The surface this nanobody covers on ClgR, a transcriptional regulator from Mycobacteriales, is a largely hydrophobic patch of helices and connecting loops, with exposed backbone groups and an aspartate offering polar anchors. All the structures and binding effects here are computed, not measured.

Target sequence: MNVALVDDPVRVGATVRALRESNGWALGKFSSVIGMSHGHLANIEAGRKRCTPEMARKIADVLGVPLAAITTGIAPEVIAG

Starting nanobody: QVQLVESGGGLVQPGGSLRLSCAASGSTFSKMNIGWYRQAPGEQRESVASMLPKGIAFYADSVKGRFTISRDNAKNTVALQMNSLKPEDTAVYYCHALLKASTGILRYWGQGTQVTVSS

Modelled complex:
């Protein structure tokens, strides 16, 4: 039952950072509002960790934007076998 | 502190157009992320369009190219121009405002306006 964002994690992370900064959020306050550790959010923004679909929906909700602002899609994480 | 009042909903045939308007009270309108959500019966409320304080707009994929959000900070209004309407656009549409505050996020919702697209 695994689903993932279809986008490259570096691109997603850069987009999340750009949206956070354009809304005037410091990383620490934003991480607190979305319920994520400071370090975890930093890793997502840098592309070091993948942003899950659940987290992407939460980030979009907190920013007041449609999910389409962060990702082009969500698909089953199906290995070709 | 902030009140949002929608208008402009109604019944329209497929392919038609409607323009929703939302009037906001209060002095913080220009600092808000403003937008529109919609909810069809039995569905979760979804973000349709939003506009950041700087004027950058975002749209749900299902409405891109058909809907246009605009805001007028002098009049404290936001509008949603809905063209090429389809039956699947039928929903209650809510004006939504989000303000960043020192203690977190403040959210404001309008009462909703019904849009029905039906032959």
């Amino acid at each position: 039952m695994n689903v993932a964002l279809v986008d490259d994690p570096v691109r997603v992370g850069a987009t999340v950072r750009a949206l956070r900064e354009s809304n005037g959020w410091a990383l620490g306050k934003f991480s607190s509002v979305i319920g994520m550790s400071h370090g975890h959010l930093a890793n997502i923004e840098a592309g070091r960790k993948r942003c899950t679909p659940e987290m992407a929906r939460k980030i979009a909700d907190v920013l007041g934007v449609p999910l389409a602002a962060i990702t082009t899609g969500i698909a089953p994480e199906v290995i070709a076998g | 502190q902030v009140q949002l009042v929608e208008s402009g909903g109604g019944l329209v045939q497929p392919g038609g157009s409607l323009r929703l308007s939302c009037a906001a009270s209060g002095s913080t309108f220009s600092k808000m992320n403003i937008g529109w959500y919609r909810q069809a019966p039995g569905e979760q409320r979804e973000s349709v369009a939003s506009m950041l304080p700087k004027g950058i707009a975002f749209y749900a994929d299902s409405v891109k190219g058909r809907f246009t959000i605009s805001r007028d900070n002098a009049k404290n209004t936001v509008a949603l121009q809905m063209n090429s309407l389809k039956p699947e656009d039928t929903a209650v549409y809510y004006c939504h405002a989000l303000l960043k505050a020192s203690t977190g996020i403040l959210r404001y919702w309008g009462q909703g306006t019904q849009v029905t697209v039906s032959s």

Numbering is sequential along each chain, with no antibody scheme applied. In the starting model, the binder's N33, S50 and K100 hydrogen-bond to the target backbone, and its R107 forms a salt bridge with target D61. Binder S47 and F58 lie against target P66, while binder I105 rests on target W25 and V62. Each trial is compared with the best design so far, the incumbent.

## Trial 1: N33Y

The computed verdict on N33Y is strongly detrimental. This CDR1 asparagine hydrogen-bonds to the backbone of target L63, and with tyrosine there the complex cannot be modelled reliably. Probably the ring cannot reproduce the small amide's bond in the space available.

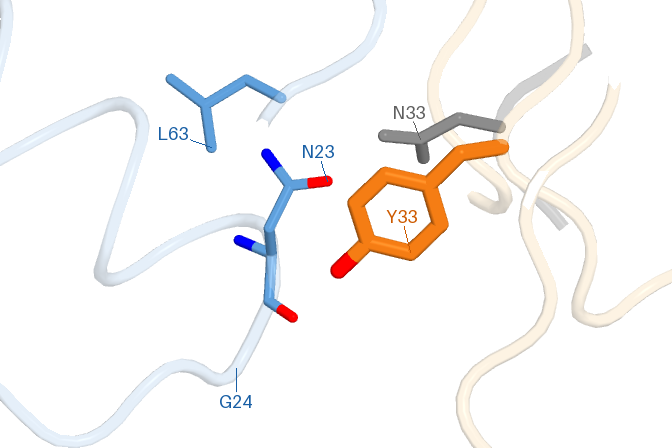
N33Y laid onto the earlier design's pose, with the old side chain gray, the new one orange, and target N23, G24 and L63 blue. In every panel, a dashed line is a polar contact in that particular model; the discussion ignores those that don't recur across predictions.

## Trial 2: S50F

Predicted binding after S50F deteriorates sharply. The serine, in CDR2, hydrogen-bonds to the backbone of target G64, and the variant yields no trustworthy binding geometry. A serine close enough to make that bond likely leaves no room for a phenyl ring.

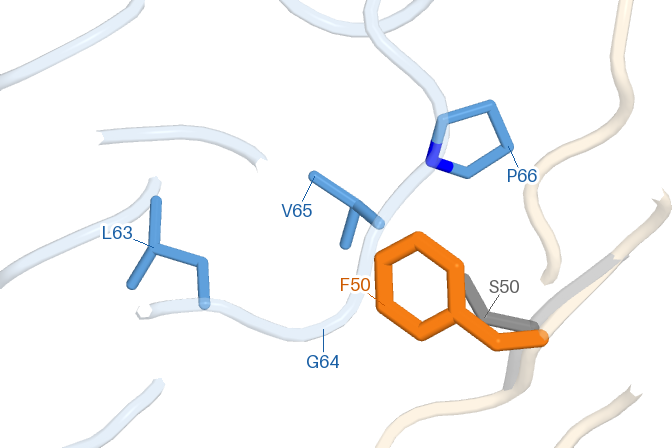
S50F laid onto the earlier design's pose, beside target L63, G64, V65 and P66.

## Trial 3: K100W

Engineered into the incumbent, K100W is predicted to preserve binding. The CDR3 lysine lies against target G24 and W25 and bonds to the G24 backbone. Tryptophan instead contacts target W25, K29 and F30, while binder I105 and R107 lose packing against target V62 and D61, respectively. Gains and losses seem to cancel, and lysine stays.

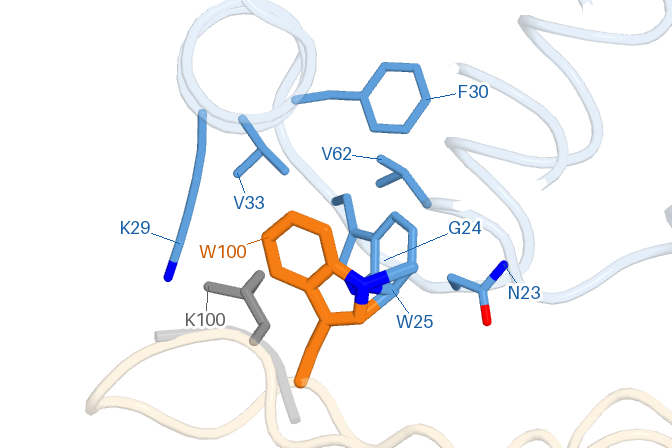
K100W with nearby target residues, including G24, W25, K29 and F30.

## Trial 4: R107K

If we introduce R107K, we can expect steady binding. At this CDR3 position, lysine keeps the salt bridge to target D61 but gives up arginine's backbone hydrogen bond and packing there. Binder L98 also gains contact with target L63. The charge pair may be what matters most, but with no advantage to lysine, arginine remains.

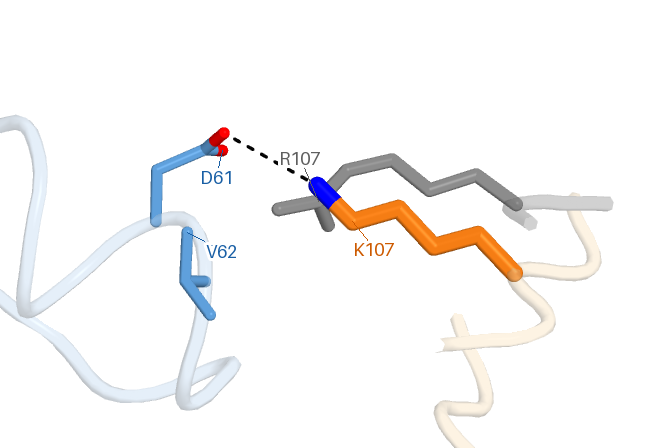
R107K beside target D61 and V62.

## Trial 5: S50A

The S50A variant goes down as an improved binder in the prediction. Serine's hydrogen bond to the target G64 backbone gives way to a methyl group resting against target V65. Taken with the phenylalanine result, this suggests a tight space that suits a small nonpolar residue. S50A is carried forward.

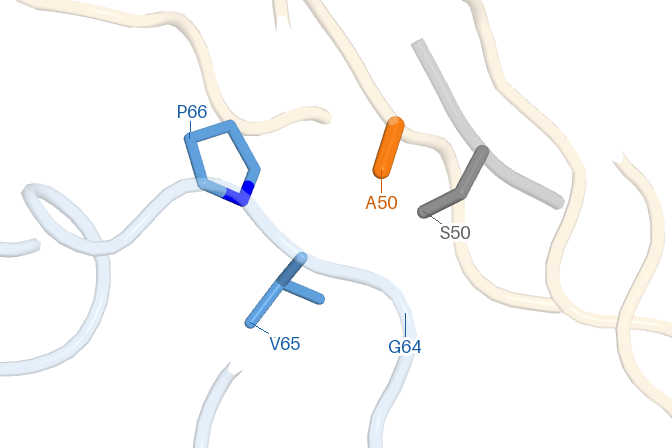
S50A beside target G64, V65 and P66.

## Trial 6: G104N

So, G104N versus the new incumbent: they are predicted to bind about the same. Glycine and asparagine both only graze target W25 and V33 from CDR3, so the amide apparently finds nothing useful to do. Binder I56 loses contact with target V78, at no evident cost. Glycine stays.

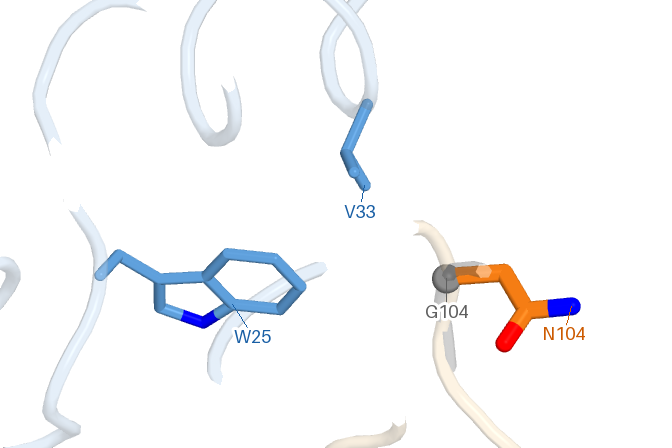
G104N with target W25 and V33.

## Trial 7: K100P

K100P comes out as detrimental to predicted binding. In this incumbent, lysine lies against target G24 and W25, and proline keeps only W25. Binder Y37 gains a hydrogen bond to target D61, but binder N33 loses one to target N23. Since tryptophan is tolerated here, proline's constraint on the loop is a plausible cause. The change is dropped.

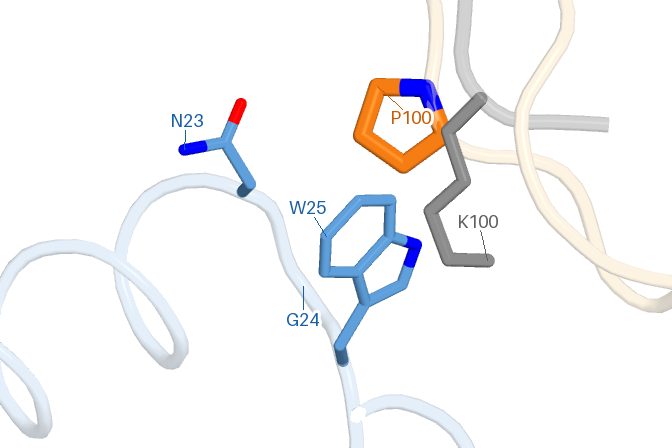
K100P beside target N23, G24 and W25.

## Trial 8: L52A

Modelled binding deteriorates after L52A. The CDR2 leucine only brushes target L19, S22, N23 and V65, and alanine makes no lasting contact. Binder N33 also loses its hydrogen bonds to target N23 and the L63 backbone, so leucine may help hold that asparagine in place. Leucine is retained.

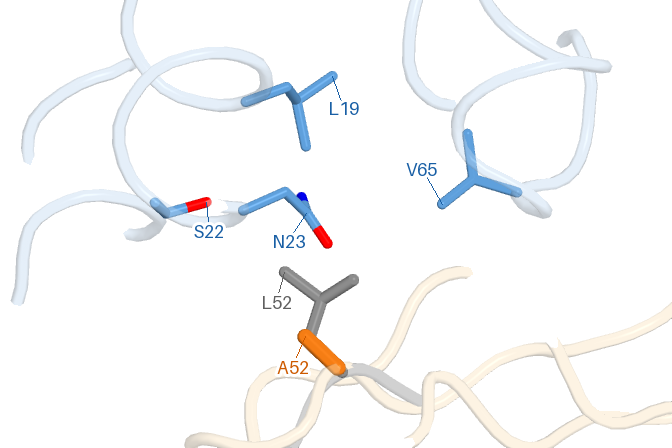
L52A with target L19, S22, N23 and V65.

## Trial 9: I56P

Built into the incumbent, I56P tightens predicted binding. The CDR2 isoleucine contacts target V78 and I79, whereas proline contacts only I79, so the contacts do not explain the gain. Proline may stiffen the loop in a suitable shape. The incumbent now carries S50A and I56P.

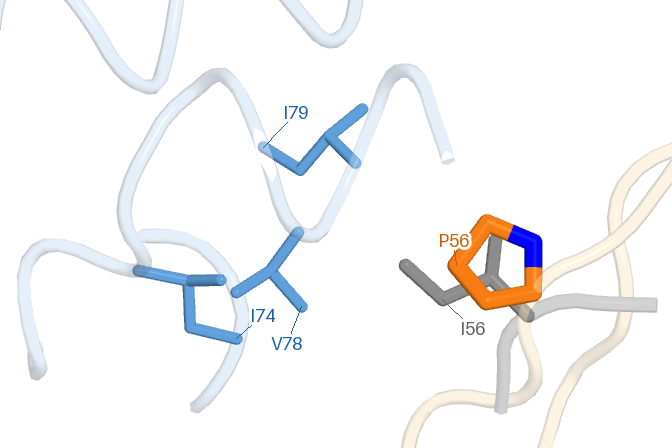
I56P beside target I74, V78 and I79.

## Trial 10: R107Q

If we introduce R107Q, the prediction is looser binding. Arginine's salt bridge, backbone hydrogen bond and packing with target D61 all disappear, and glutamine finds no stable partner. Set beside the tolerated lysine, this points to positive charge as the requirement. Arginine stays.

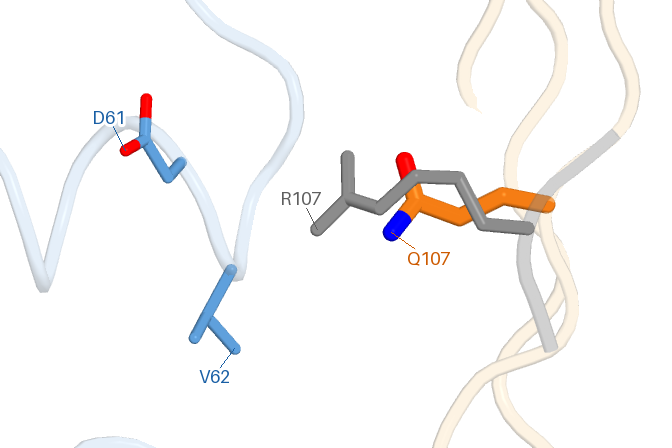
R107Q with target D61 and V62.

## Trial 11: L98I

For L98I, the computed verdict is a greatly improved binder. Either isomer at this CDR3 position only skims target D61 through G64, and the differences appear elsewhere. Binder K100 trades packing against target G24 for hydrogen bonds to the N23 and G24 backbone. Binder P56 gains target V78, while binder F58 loses target V65.

Isoleucine branches closer to the backbone, which may shape CDR3 so that its neighbors sit better. L98I joins S50A and I56P in the incumbent.

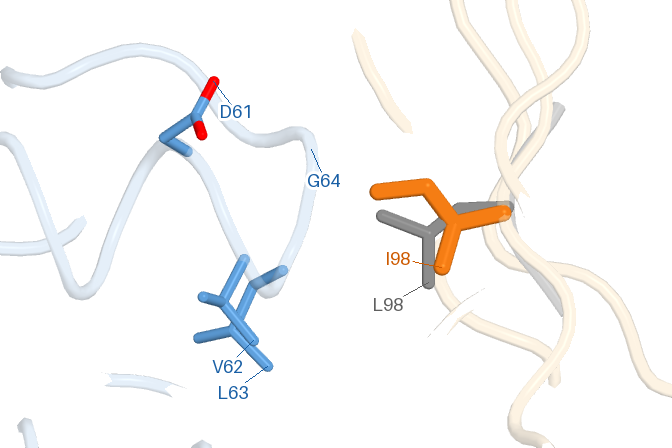
L98I beside target D61, V62, L63 and G64.

## Trial 12: T103Q

So, T103Q against that incumbent: predicted binding is about equal. The CDR3 threonine has only a glancing contact with target K29, and glutamine has no persistent contact at all. The position looks peripheral, and the change is not kept.

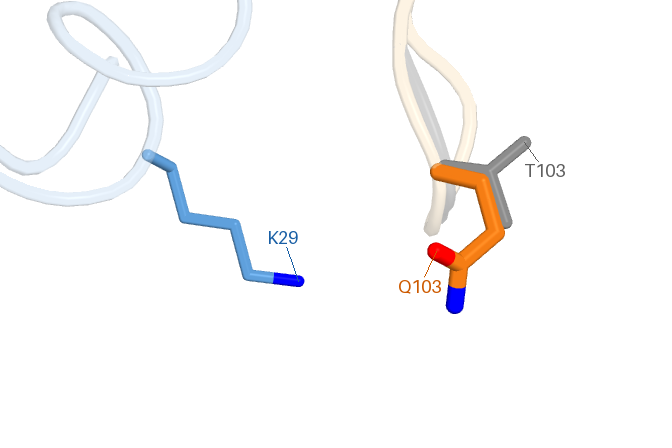
T103Q with target K29.

## Trial 13: N33D

N33D is judged highly detrimental in the prediction. Asparagine hydrogen-bonds to target N23 and the L63 backbone, while aspartate hardly engages either. Binder L52 and K100 also lose their hold on target N23, though binder F58 regains target V65. Aspartate has nearly the same shape, so the likely trouble is replacing a hydrogen-bond donor with a negative charge. Asparagine remains.

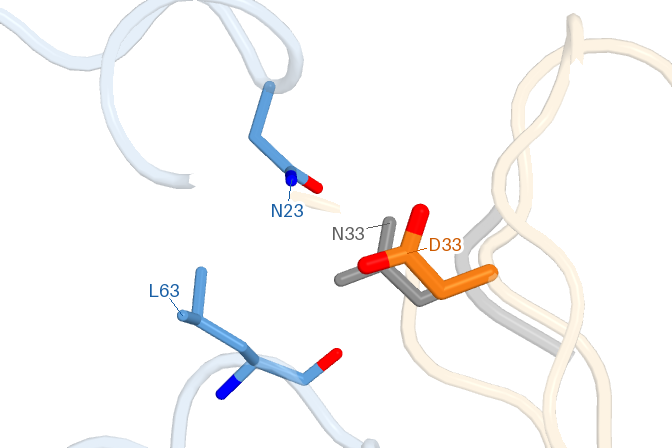
N33D beside target N23 and L63.

## Trial 14: S102E

Predicted binding after S102E remains comparable. A backbone hydrogen bond links this CDR3 serine to target K29, whereas glutamate only grazes that lysine and forms no salt bridge despite the opposite charges. The bond appears dispensable, and the incumbent is unchanged.

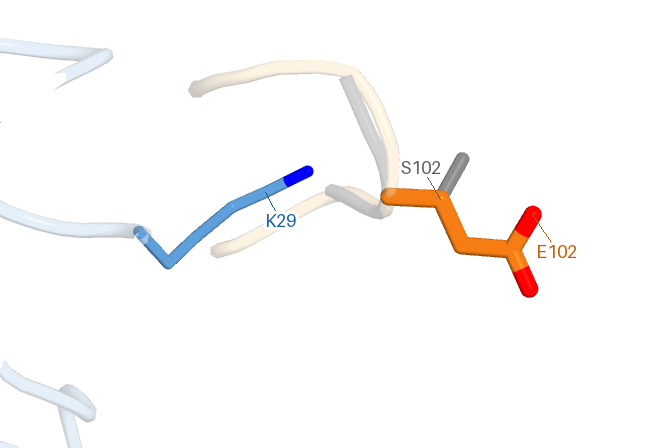
S102E with target K29.

## Trial 15: R107Y

Placed in the incumbent, R107Y greatly loosens modelled binding. The salt bridge and backbone hydrogen bond to target D61 give way to faint contact with target V62. Binder K100 loses its bonds to target N23 and G24, and binder L52 comes away from target N23. Lost charge probably hurts again, and the ring may also unsettle CDR3. The change is discarded.

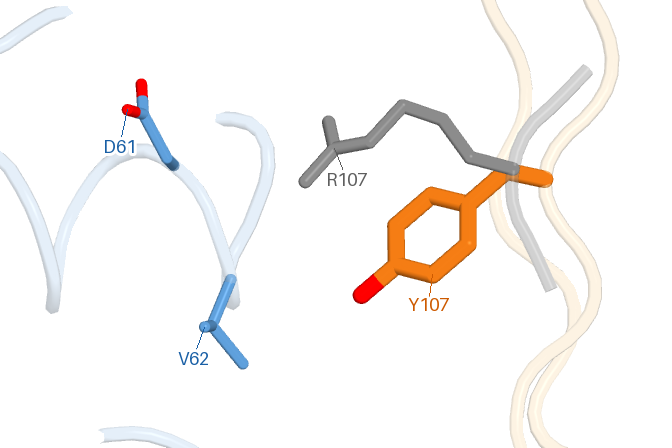
R107Y beside target D61 and V62.

## Trial 16: P56Y

If we introduce P56Y, we can expect much looser binding. Proline sits against target V78 and I79, but tyrosine keeps only V78. Binder F58 exchanges target I79 for V65, and binder K100 loses its bond to target N23. A bulky residue without proline's rigidity may seat CDR2 less well, so proline stays.

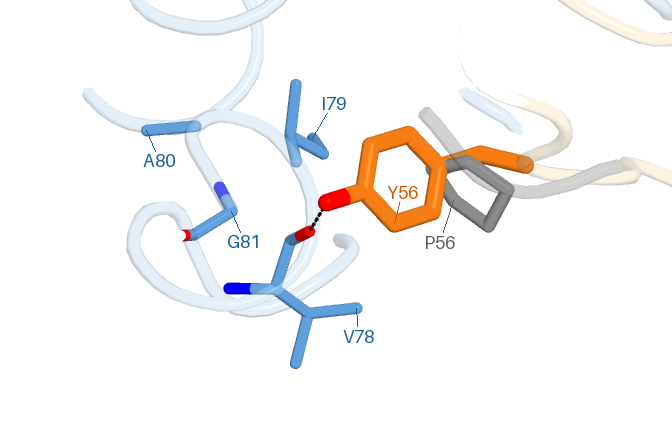
P56Y with target V78, I79, A80 and G81.

## Trial 17: F58S

The F58S variant goes down as an impaired binder in the prediction. The CDR2 phenylalanine spans a hydrophobic cluster of target L19, P66, A69, I74 and I79. Serine merely brushes target V65, P66 and A69, and is presumably too small and polar to cover that surface. Phenylalanine is kept.

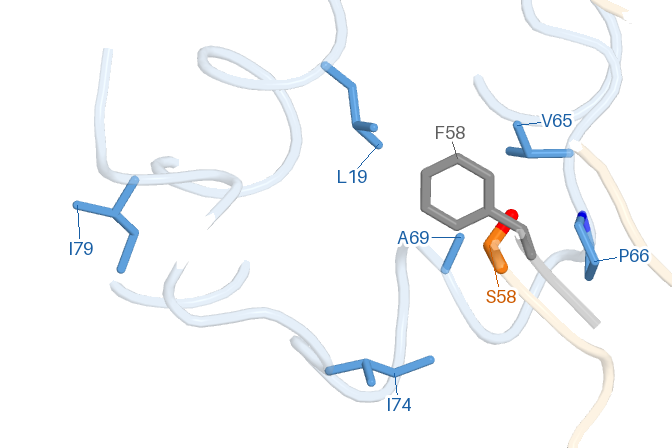
F58S among target L19, V65, P66, A69, I74 and I79.

## Trial 18: I98T

So, I98T versus the incumbent: the variant is predicted to bind far more weakly. Direct contact stays light, now limited to target V62 and L63. Binder K100 loses its bonds to the target N23 and G24 backbone and returns to resting on G24. Binder L52 loses target N23, and binder F58 regains target V65. Threonine branches like isoleucine, so the position seems to need hydrophobic bulk as well as that shape. Isoleucine stays.

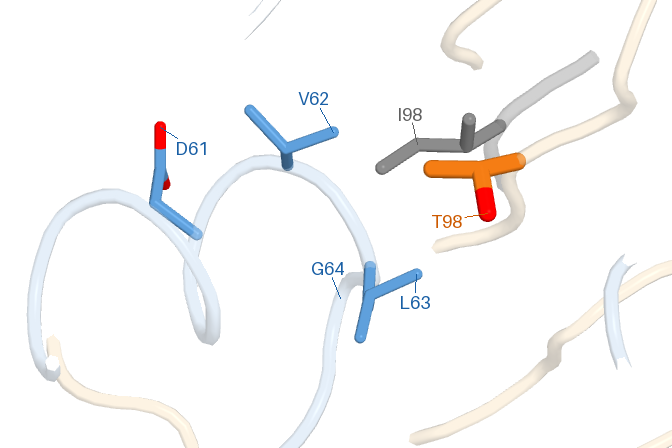
I98T beside target D61, V62, L63 and G64.

## What this target wants

The best design carries S50A, I56P and L98I, and is predicted to bind far better than the starting nanobody.

Final sequence: QVQLVESGGGLVQPGGSLRLSCAASGSTFSKMNIGWYRQAPGEQRESVAAMLPKGPAFYADSVKGRFTISRDNAKNTVALQMNSLKPEDTAVYYCHAILKASTGILRYWGQGTQVTVSS

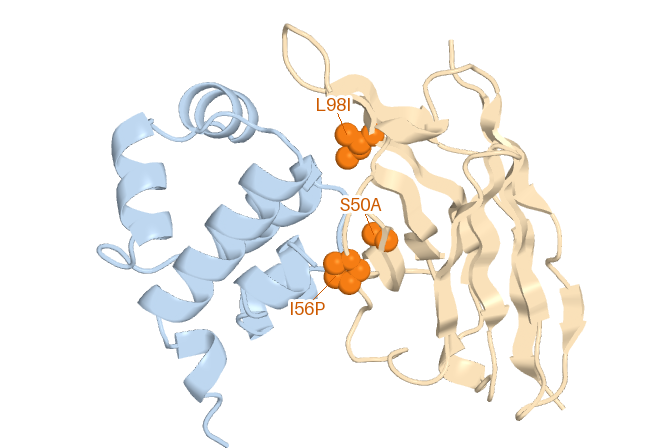
The whole final complex, with the target pale blue, the binder pale orange, and side chains that differ from the start as orange spheres.

The predictions favor specific polar anchors: asparagine at binder position 33 for target N23 and the L63 backbone, and arginine or lysine at binder position 107 for target D61. They also favor closely fitted nonpolar residues, with binder A50 against target V65, binder P56 against target V78 and I79, and binder F58 across the cluster around target P66. Binder L52 and I98 appear to matter mainly by supporting their neighbors, so light contact does not make a residue expendable.

Binder positions 102 to 104 tolerate the changes tried, and position 100, against target W25, accepts lysine or tryptophan. Binder S47 and I105 also contact the target but remain untested. On the binder, the predictions argue against the aromatic residues tried at 33, 50 and 56, aspartate at 33, a neutral residue at 107, proline at 100, trimming 52 or 58, and a smaller, polar side chain at 98.